Researcher: The target is an ATP synthase F1 complex delta/epsilon subunit N-terminal domain-containing protein from unclassified Candidatus Omnitrophota: MFKVTLLTPKEQLYIGLALKVILPTQEGEITILDFHQPILSRLAQGVISVDDRWLFKIKDGIAQMSGLELLGMVET

The starting antibody Fv, with heavy (HC) and light (LC) chains each numbered sequentially, is: VH: DVQLKQSGPGLVQPSQSLSITCTVSGFSLTSHSVHWVRQSPGKGLEWLGVIWLDGETRYNAAFISRLTISKDNSKSQVFFKMNSLQANDTGIYYCGRAYALARLDYWGQGTSVTVSS VL: DIQMTQTTSSLSASLGDRVTISCRASQDIDDFLNWYQQKPDGTVKLLIYYADNLQSGVPSRFSGSGSGTDYSLTISNLEQEDIATYFCQQGYTLPATFGGGTKLEIK

Modelled complex:
């Protein structure tokens, strides 16, 4: 499990633990699991999925994975 | 090599229970959710329920009183049990691996279920 | 629940044809629309996800389009192996719901 924080300039979309996050990128969808290497990725228009259960449609954003924490700064 | 293999065909007497085991390979039940869908002459394709990565479930409201989905992650098995079957429950029952957005990217071969009188 | 409607239940076409199968949702599903192929033996494959993304391993003669409530699957250069029933499905909210299917036959 890792901590996930998804934010917009105005609100918190998700804060909690997760087993899997799927991020939309220009090269396609990428999957973040436990022990993922450090990554900084620009997000494309698409859908962020948390544990195949919570879905967040976004227009753009940036995601950073470091240690056991994923931080997403997105625009909806 | 993603595969979902379902238990053999089922002949079920009215009011009895249906049990199907979906054995998966090529992925972990801790990295993908599994959904159940049936196909019947009267209603076409119907979503029945899901079991998520952490073992939490959700069921179609029409089936919630008689449907149980569970899994054993270490055995790579998902279990489907539906009680009190009637003739209109006749159909083909599928398990499917989901990938975001209830996207069923791989399906089991289906289990043909006949509820005879 | 979101209702999915495929008004054409059966379609007949010739090899090499271009066919289009329509799907309508009872409300905006924001491109959360998948297309599946069910072969006569009952096997089911995902073709298109998120309205217009081609699933890996699916021939490029399949394509998806649409938005909001109206979506389409197009098969160009129809081949014998394309004899199947095609279903749309929304993944916007649970329960996931399916269209009634469109059976494609080669004449």
């Amino acid at each position: 499990m890792f901590k996930v924080t998804l934010l917009t300039p105005k609100e918190q979309l998700y804060i909690g633990l997760a087993l899997k996050v799927i991020l939309p990128t220009q090269e396609g969808e990428i999957t973040i699991l436990d022990f993922h290497q450090p990554i900084l990725s620009r997000l494309a228009q698409g859908v962020i999925s948390v544990d195949d259960r919570w879905l967040f449609k976004i227009k753009d954003g940036i995601a950073q994975m470091s240690g056991l924490e994923l931080l997403g700064m997105v625009e909806t | 090599d993603v595969q979902l293999k379902q238990s053999g065909p089922g002949l079920v007497q009215p009011s009895q229970s249906l049990s199907i085991t979906c054995t998966v390979s090529g992925f972990s039940l801790t990295s993908h959710s599994v959904h159940w869908v049936r196909q019947s002459p009267g209603k076409g394709l119907e979503w029945l329920g899901v079991i998520w990565l952490d073992g939490e479930t959700r069921y179609n409201a029409a089936f919630i009183s008689r449907l149980t989905i569970s899994k054993d992650n270490s055995k790579s098995q998902v279990f489907f049990k539906m009680n009190s079957l009637q003739a209109n429950d006749t159909g083909i029952y599928y398990c499917g691996r989901a990938y975001a957005l209830a996207r069923l990217d791989y399906w089991g071969q289906g289990t043909s279920v006949t509820v005879s009188s | 629940d979101i209702q999915m409607t495929q008004t054409t239940s059966s379609l007949s076409a010739s090899l090499g044809d271009r066919v289009t199968i329509s799907c309508r949702a009872s409300q905006d599903i924001d491109d959360f629309l998948n297309w599946y192929q069910q072969k006569p033996d009952g096997t089911v494959k995902l073709l298109i996800y998120y309205a217009d993304n081609l699933q890996s391993g699916v021939p490029s003669r399949f394509s998806g389009s649409g938005s909001g409530t109206d979506y389409s699957l197009t098969i160009s250069n129809l081949e014998q192996e394309d004899i199947a029933t095609y279903f749309c499905q929304q993944g916007y909210t649970l329960p996931a719901t399916f269209g009634g299917g469109t059976k494609l036959e080669i004449k």

Modeller: All structures and binding outcomes here are predictions, with no measurements behind them.

Researcher: Can you help me understand how HC Ala100Tyr affects recognition of the target?

Modeller: Predicted recognition is essentially unchanged, so the starting design remains our reference. In CDR-H3, alanine only grazes target Ser49 and Asp52. Tyrosine packs against both, plus Val47 and Leu55, but the extra contact brings no clear benefit.

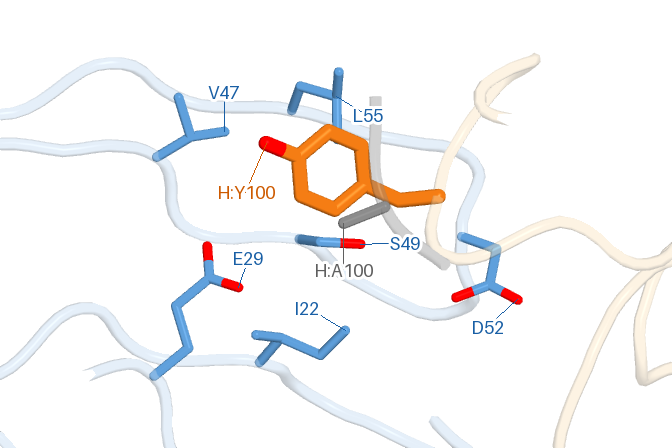
HC Ala100Tyr near target Val47, Ser49, Asp52 and Leu55, with the old side chain gray, the new one orange and target residues blue. These views use one predicted model apiece and draw its polar contacts as dashes; the discussion ignores those that don't recur across predictions.

Researcher: With HC Leu53Asn, is binding tightened or loosened?

Modeller: Loosened, by the look of the model. This CDR-H2 leucine rests against target Leu19, Lys20, Asp51 and Asp52. Asparagine hydrogen-bonds to Asp51 but loses Lys20 and Asp52, suggesting that broad nonpolar packing is worth more here.

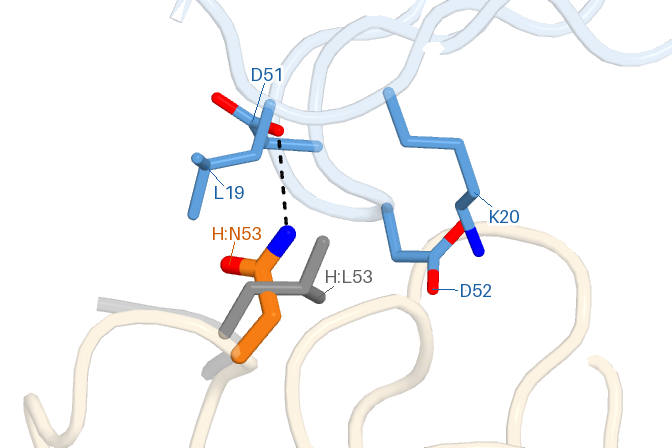
HC Leu53Asn beside target Leu19, Lys20, Asp51 and Asp52.

Researcher: Is the HC Ser31Gly/Asp54Asn/Glu56Tyr plus LC Phe32Leu mutant predicted to bind more strongly?

Modeller: No, it appears to bind far more weakly, and cannot be placed reliably. It gives up HC Glu56's salt bridge to target Arg53 and shrinks LC Phe32, which covers target Val47 and Leu55. Either might matter.

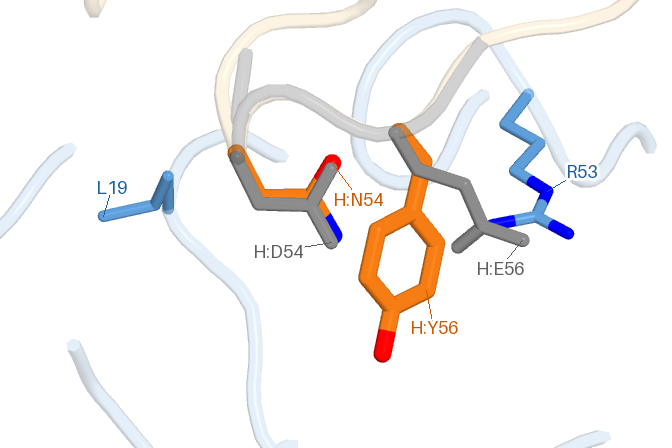
HC Glu56Tyr/Asp54Asn laid onto the reference pose, near target Leu19 and Arg53.

Researcher: What does HC Arg103Lys do to recognition?

Modeller: It looks much the same in the prediction, so the reference stays. The CDR-H3 arginine's salt bridge to target Glu29 disappears, while LC Asp30 gains a backbone hydrogen bond to target Lys57. That bridge seems dispensable.

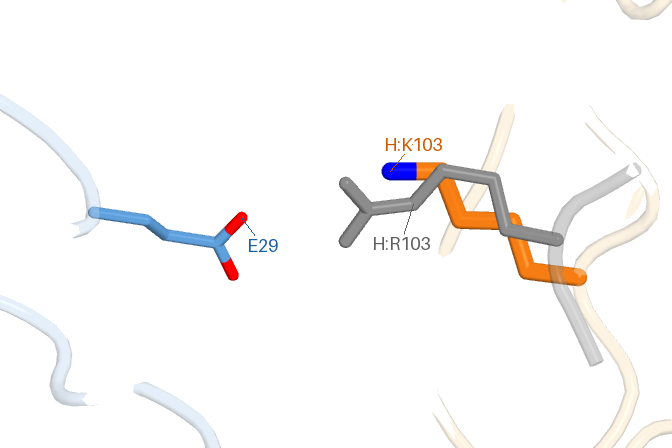
HC Arg103Lys with target Glu29.

Researcher: Does HC Tyr99Glu tighten or loosen binding?

Modeller: It is predicted to tighten it, and becomes the reference. Both side chains at this CDR-H3 position lie against target Ile22, so the contacts leave the gain unexplained. Negative charge may suit the nearby target Lys20.

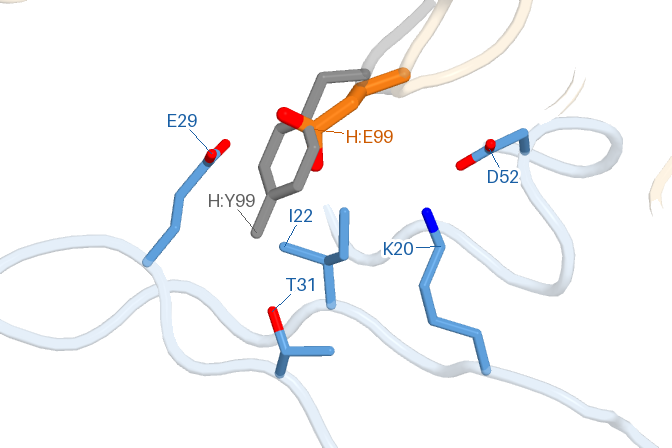
HC Tyr99Glu among target Lys20, Ile22, Glu29, Thr31 and Asp52.

Researcher: Should HC Trp52Tyr/Glu99Phe/Ala100Ser/Leu101Arg bind more strongly?

Modeller: No, predicted binding is much weaker, with no dependable pose. In the reference, HC Trp52 and Leu101 both hydrogen-bond to target Asp52's backbone and pack against Arg53. Another arginine there could be repelled, though the mutations cannot be separated.

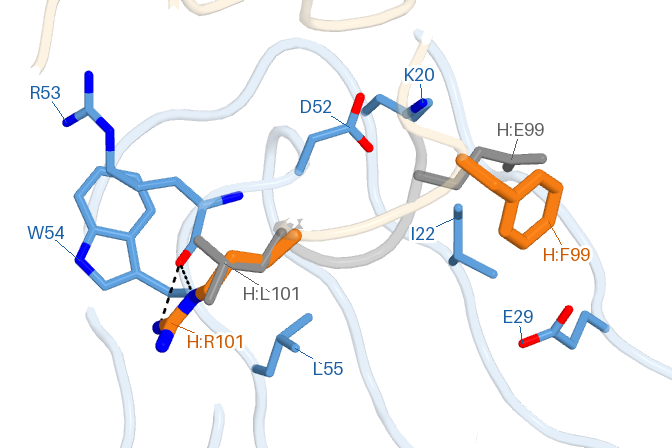
HC Glu99Phe/Leu101Arg near target Lys20, Ile22, Asp52, Arg53 and Leu55.

Researcher: How is recognition affected by HC Glu56Tyr/Glu99Met plus LC Asp31Gln/Tyr50Trp?

Modeller: It suffers in the model. Packing on target Ile22 and Val47 persists, but two salt bridges go: HC Glu56 to target Arg53, and LC Asp31 to target Lys57. HC Ser33 also loses its backbone hydrogen bond to target Asp52. Removing acids from around basic residues is a plausible cause.

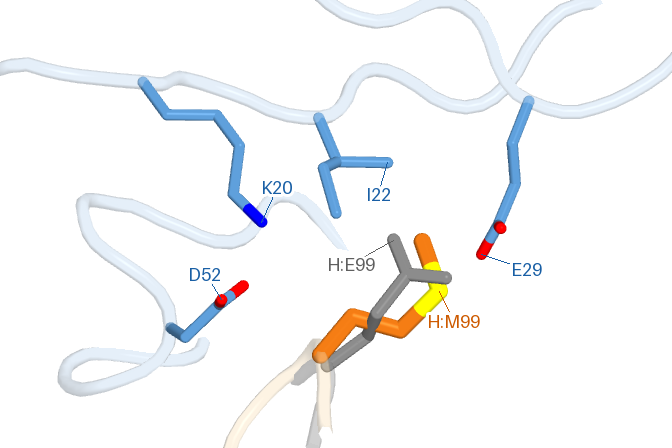
HC Glu99Met with target Lys20, Ile22, Glu29 and Asp52.

Researcher: With HC Leu101Pro/Arg103Tyr plus LC Asp31Asn, is binding tighter or looser?

Modeller: Far looser, the prediction suggests, and no convincing complex forms. Proline lacks an amide hydrogen, which could break the backbone pairing of HC 101 with target Asp52. The charges that pair with target Glu29 and Lys57 are also removed.

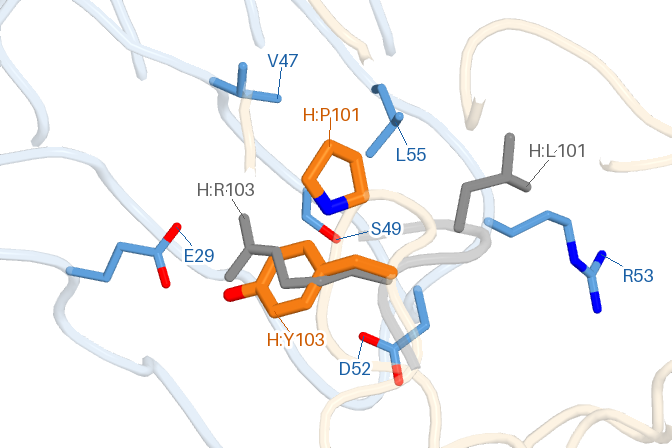
HC Leu101Pro/Arg103Tyr laid onto the reference pose, near target Glu29, Asp52, Arg53 and Leu55.

Researcher: Is HC Trp52Tyr plus LC Asp30Gly/Asp31Gln/Tyr50Arg expected to bind more strongly?

Modeller: No, it is expected to bind more weakly. HC Tyr52 keeps target Arg53 but lets go of Asp52, and both CDR-L1 salt bridges to target Lys57 vanish. New bridges, LC Arg50 to target Glu29 and HC Glu99 to target Lys20, apparently cannot compensate.

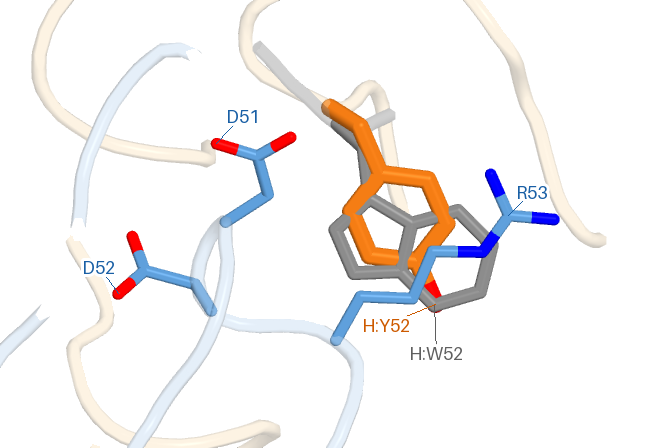
HC Trp52Tyr beside target Asp51, Asp52 and Arg53.

Researcher: What is the effect of HC Leu101Glu on recognition?

Modeller: Predicted recognition suffers. Glutamate still touches target Leu55, but loses leucine's packing on Arg53 and the backbone bond to Asp52. HC Glu99 gains a bridge to target Lys20 while sitting close to the like-charged Asp52. Position 101 probably needs a hydrophobic side chain.

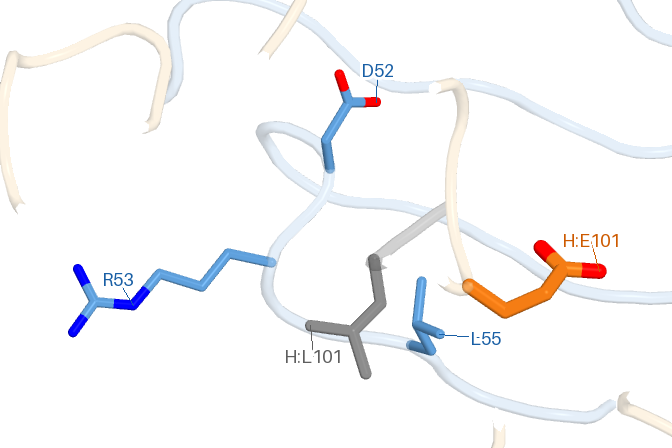
HC Leu101Glu with target Asp52, Arg53 and Leu55.

Researcher: Do HC Ser33Ile/Leu53Ile plus LC Asp30Gln/Asp31Trp tighten or loosen binding?

Modeller: They loosen it greatly in the prediction, leaving the pose uncertain. Branched isoleucines may fit poorly where HC Ser33 and Leu53 meet target Asp52, and target Lys57 loses both acidic partners.

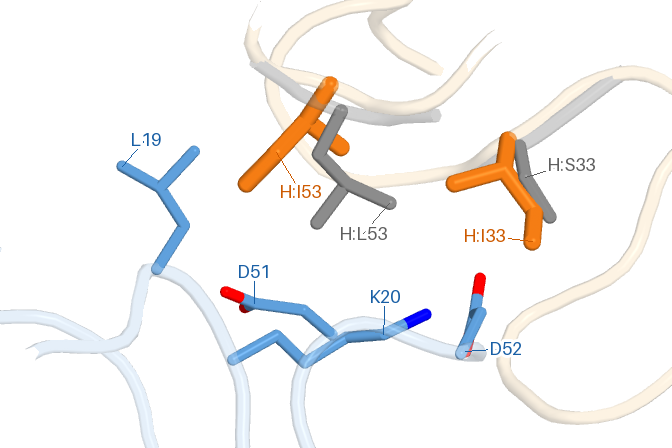
HC Leu53Ile/Ser33Ile laid onto the reference pose, near target Leu19, Lys20, Asp51 and Asp52.

Researcher: Is stronger binding predicted for HC Ser33Gln/Asp54Asn plus LC Tyr50Phe?

Modeller: No, much weaker, without a trustworthy pose. HC Asp54 only brushes target Leu19, and LC Phe50 retains a ring that could cover target Val47. Crowding near target Asp52 by the larger HC Gln33 is therefore a suspect, though unproven.

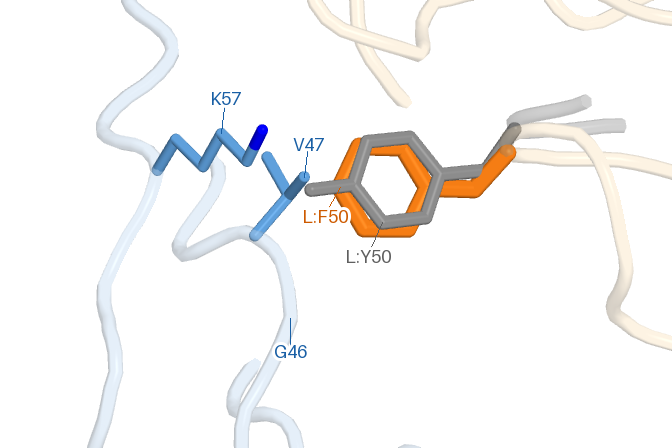
LC Tyr50Phe beside target Gly46, Val47 and Lys57.

Researcher: How does recognition respond to HC Asp54Ile/Glu56Trp/Glu99Tyr plus LC Asp30Trp?

Modeller: It falls sharply in the model, which finds no reliable placement. Bulky neutral residues replace four acids, including partners of target Arg53 and Lys57. Lost charge pairing or crowding could be responsible.

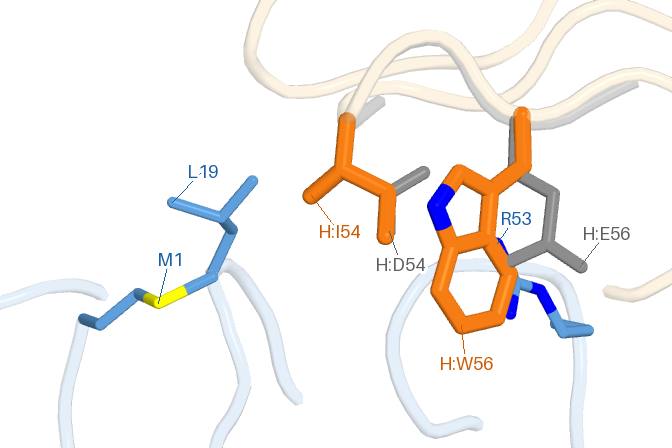
HC Glu56Trp/Asp54Ile laid onto the reference pose, near target Met1, Leu19 and Arg53.

Researcher: With HC Trp52Glu, is binding tightened or loosened?

Modeller: Loosened, according to the prediction. Glutamate forms a salt bridge with target Arg53 but loses tryptophan's packing and hydrogen bond at Asp52. HC Ser33 and Leu53 lose contacts with that aspartate too. The large ring seems to support this patch in a way charge cannot.

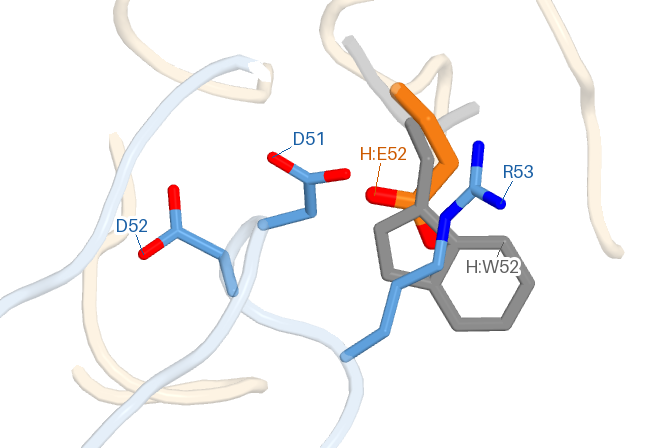
HC Trp52Glu with target Asp51, Asp52 and Arg53.

Researcher: Is HC Ser31Asp plus LC Tyr50Trp/Tyr92Leu predicted to bind more strongly?

Modeller: Yes, it appears to, and it becomes the reference. HC Asp31 keeps the backbone hydrogen bond to target Lys20, LC Trp50 still covers target Val47, and LC 92 makes no lasting contact with either side chain. HC Glu99 gains a bridge to target Lys20, despite nearing Asp52. That bridge also appears in weaker mutants, so the source of the gain is unclear.

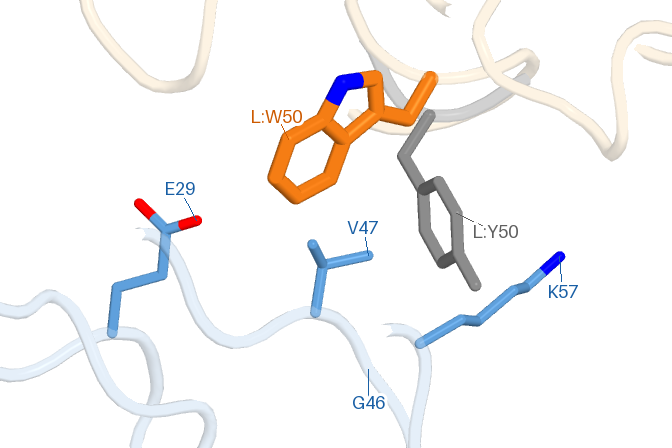
LC Tyr50Trp near target Glu29, Gly46, Val47 and Lys57.

Researcher: Can you explain what HC His32Asn does to recognition?

Modeller: Essentially nothing in the prediction, so the reference is unchanged. Both side chains at this CDR-H1 position only skim target Lys20 and Asp52. HC Asp31 picks up packing on target Leu33, while HC Leu53 loses it on target Lys20.

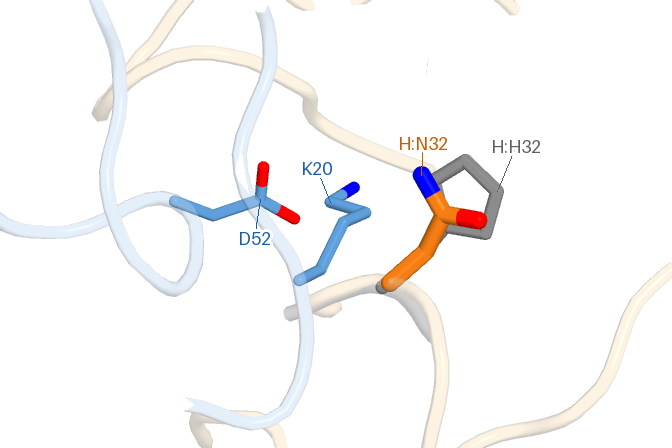
HC His32Asn beside target Lys20 and Asp52.

Researcher: With HC His32Asn/Arg58Asp/Ala100Tyr/Leu101Phe, is binding tighter or looser?

Modeller: Tighter, by the look of the model, making this the reference. HC 58, previously without a stable contact, now forms a salt bridge to target Arg53. HC Tyr100 trades alanine's backbone bond to target Asp52 for packing across Ile22, Glu29, Val47, Ser49 and Leu55, and hydrogen-bonds to Glu29. HC Phe101 preserves leucine's contacts, and LC Phe32 reaches target Lys57.

HC Ser33 and Trp52 each lose a hydrogen bond to target Asp52, and HC Arg103 loses its bridge to target Glu29. His32Asn and Ala100Tyr each look neutral alone, so the gain may come from the other two mutations or from the combination.

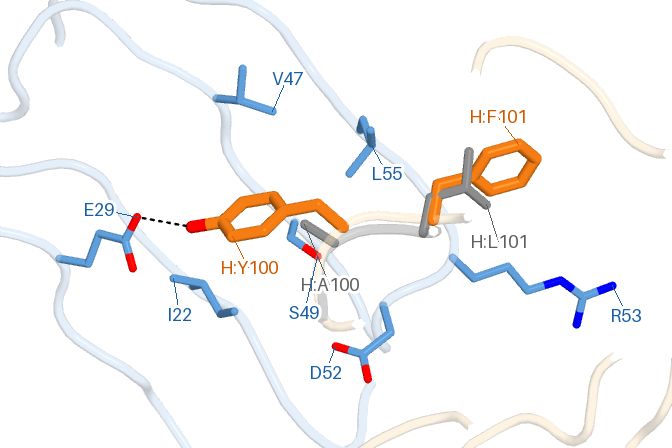
HC Ala100Tyr/Leu101Phe among target Ile22, Glu29, Val47, Ser49, Asp52, Arg53 and Leu55.

Researcher: Which design is best overall?

Modeller: This last one, with a confidently modelled interface and predicted binding far better than the start. It carries HC Ser31Asp/His32Asn/Arg58Asp/Tyr99Glu/Ala100Tyr/Leu101Phe and LC Tyr50Trp/Tyr92Leu: VH: DVQLKQSGPGLVQPSQSLSITCTVSGFSLTDNSVHWVRQSPGKGLEWLGVIWLDGETDYNAAFISRLTISKDNSKSQVFFKMNSLQANDTGIYYCGRAEYFARLDYWGQGTSVTVSS VL: DIQMTQTTSSLSASLGDRVTISCRASQDIDDFLNWYQQKPDGTVKLLIYWADNLQSGVPSRFSGSGSGTDYSLTISNLEQEDIATYFCQQGLTLPATFGGGTKLEIK

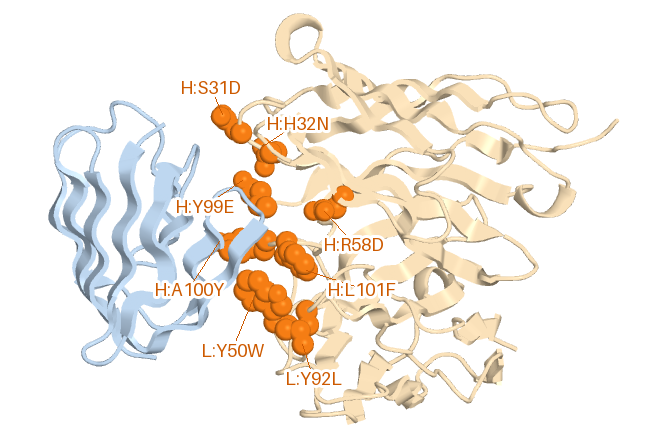
The final complex, with the target pale blue, the binder pale orange and side chains differing from the start as orange spheres.

Researcher: What does this target want from a binder?

Modeller: The predictions favor a hydrophobic center flanked by acids. HC Trp52 and Leu53 pack around the target's Asp52 loop, while leucine or phenylalanine at HC 101 covers target Arg53 and Leu55 and pairs its backbone with Asp52. Aromatics at HC 100, LC 32 and LC 50 cover the strand surface around target Val47 and Leu55.

Around that center, HC Glu99 pairs with target Lys20, HC Glu56 and Asp58 with target Arg53, and LC Asp30 with target Lys57.

The predictions argue against glutamate at HC 52 or 101 and asparagine at HC 53, where packing seems to outweigh a new polar contact. Enlarging HC Ser33, putting proline or arginine at HC 101, and removing the acids facing target Arg53 and Lys57 also look risky, though that evidence comes only from combined mutations.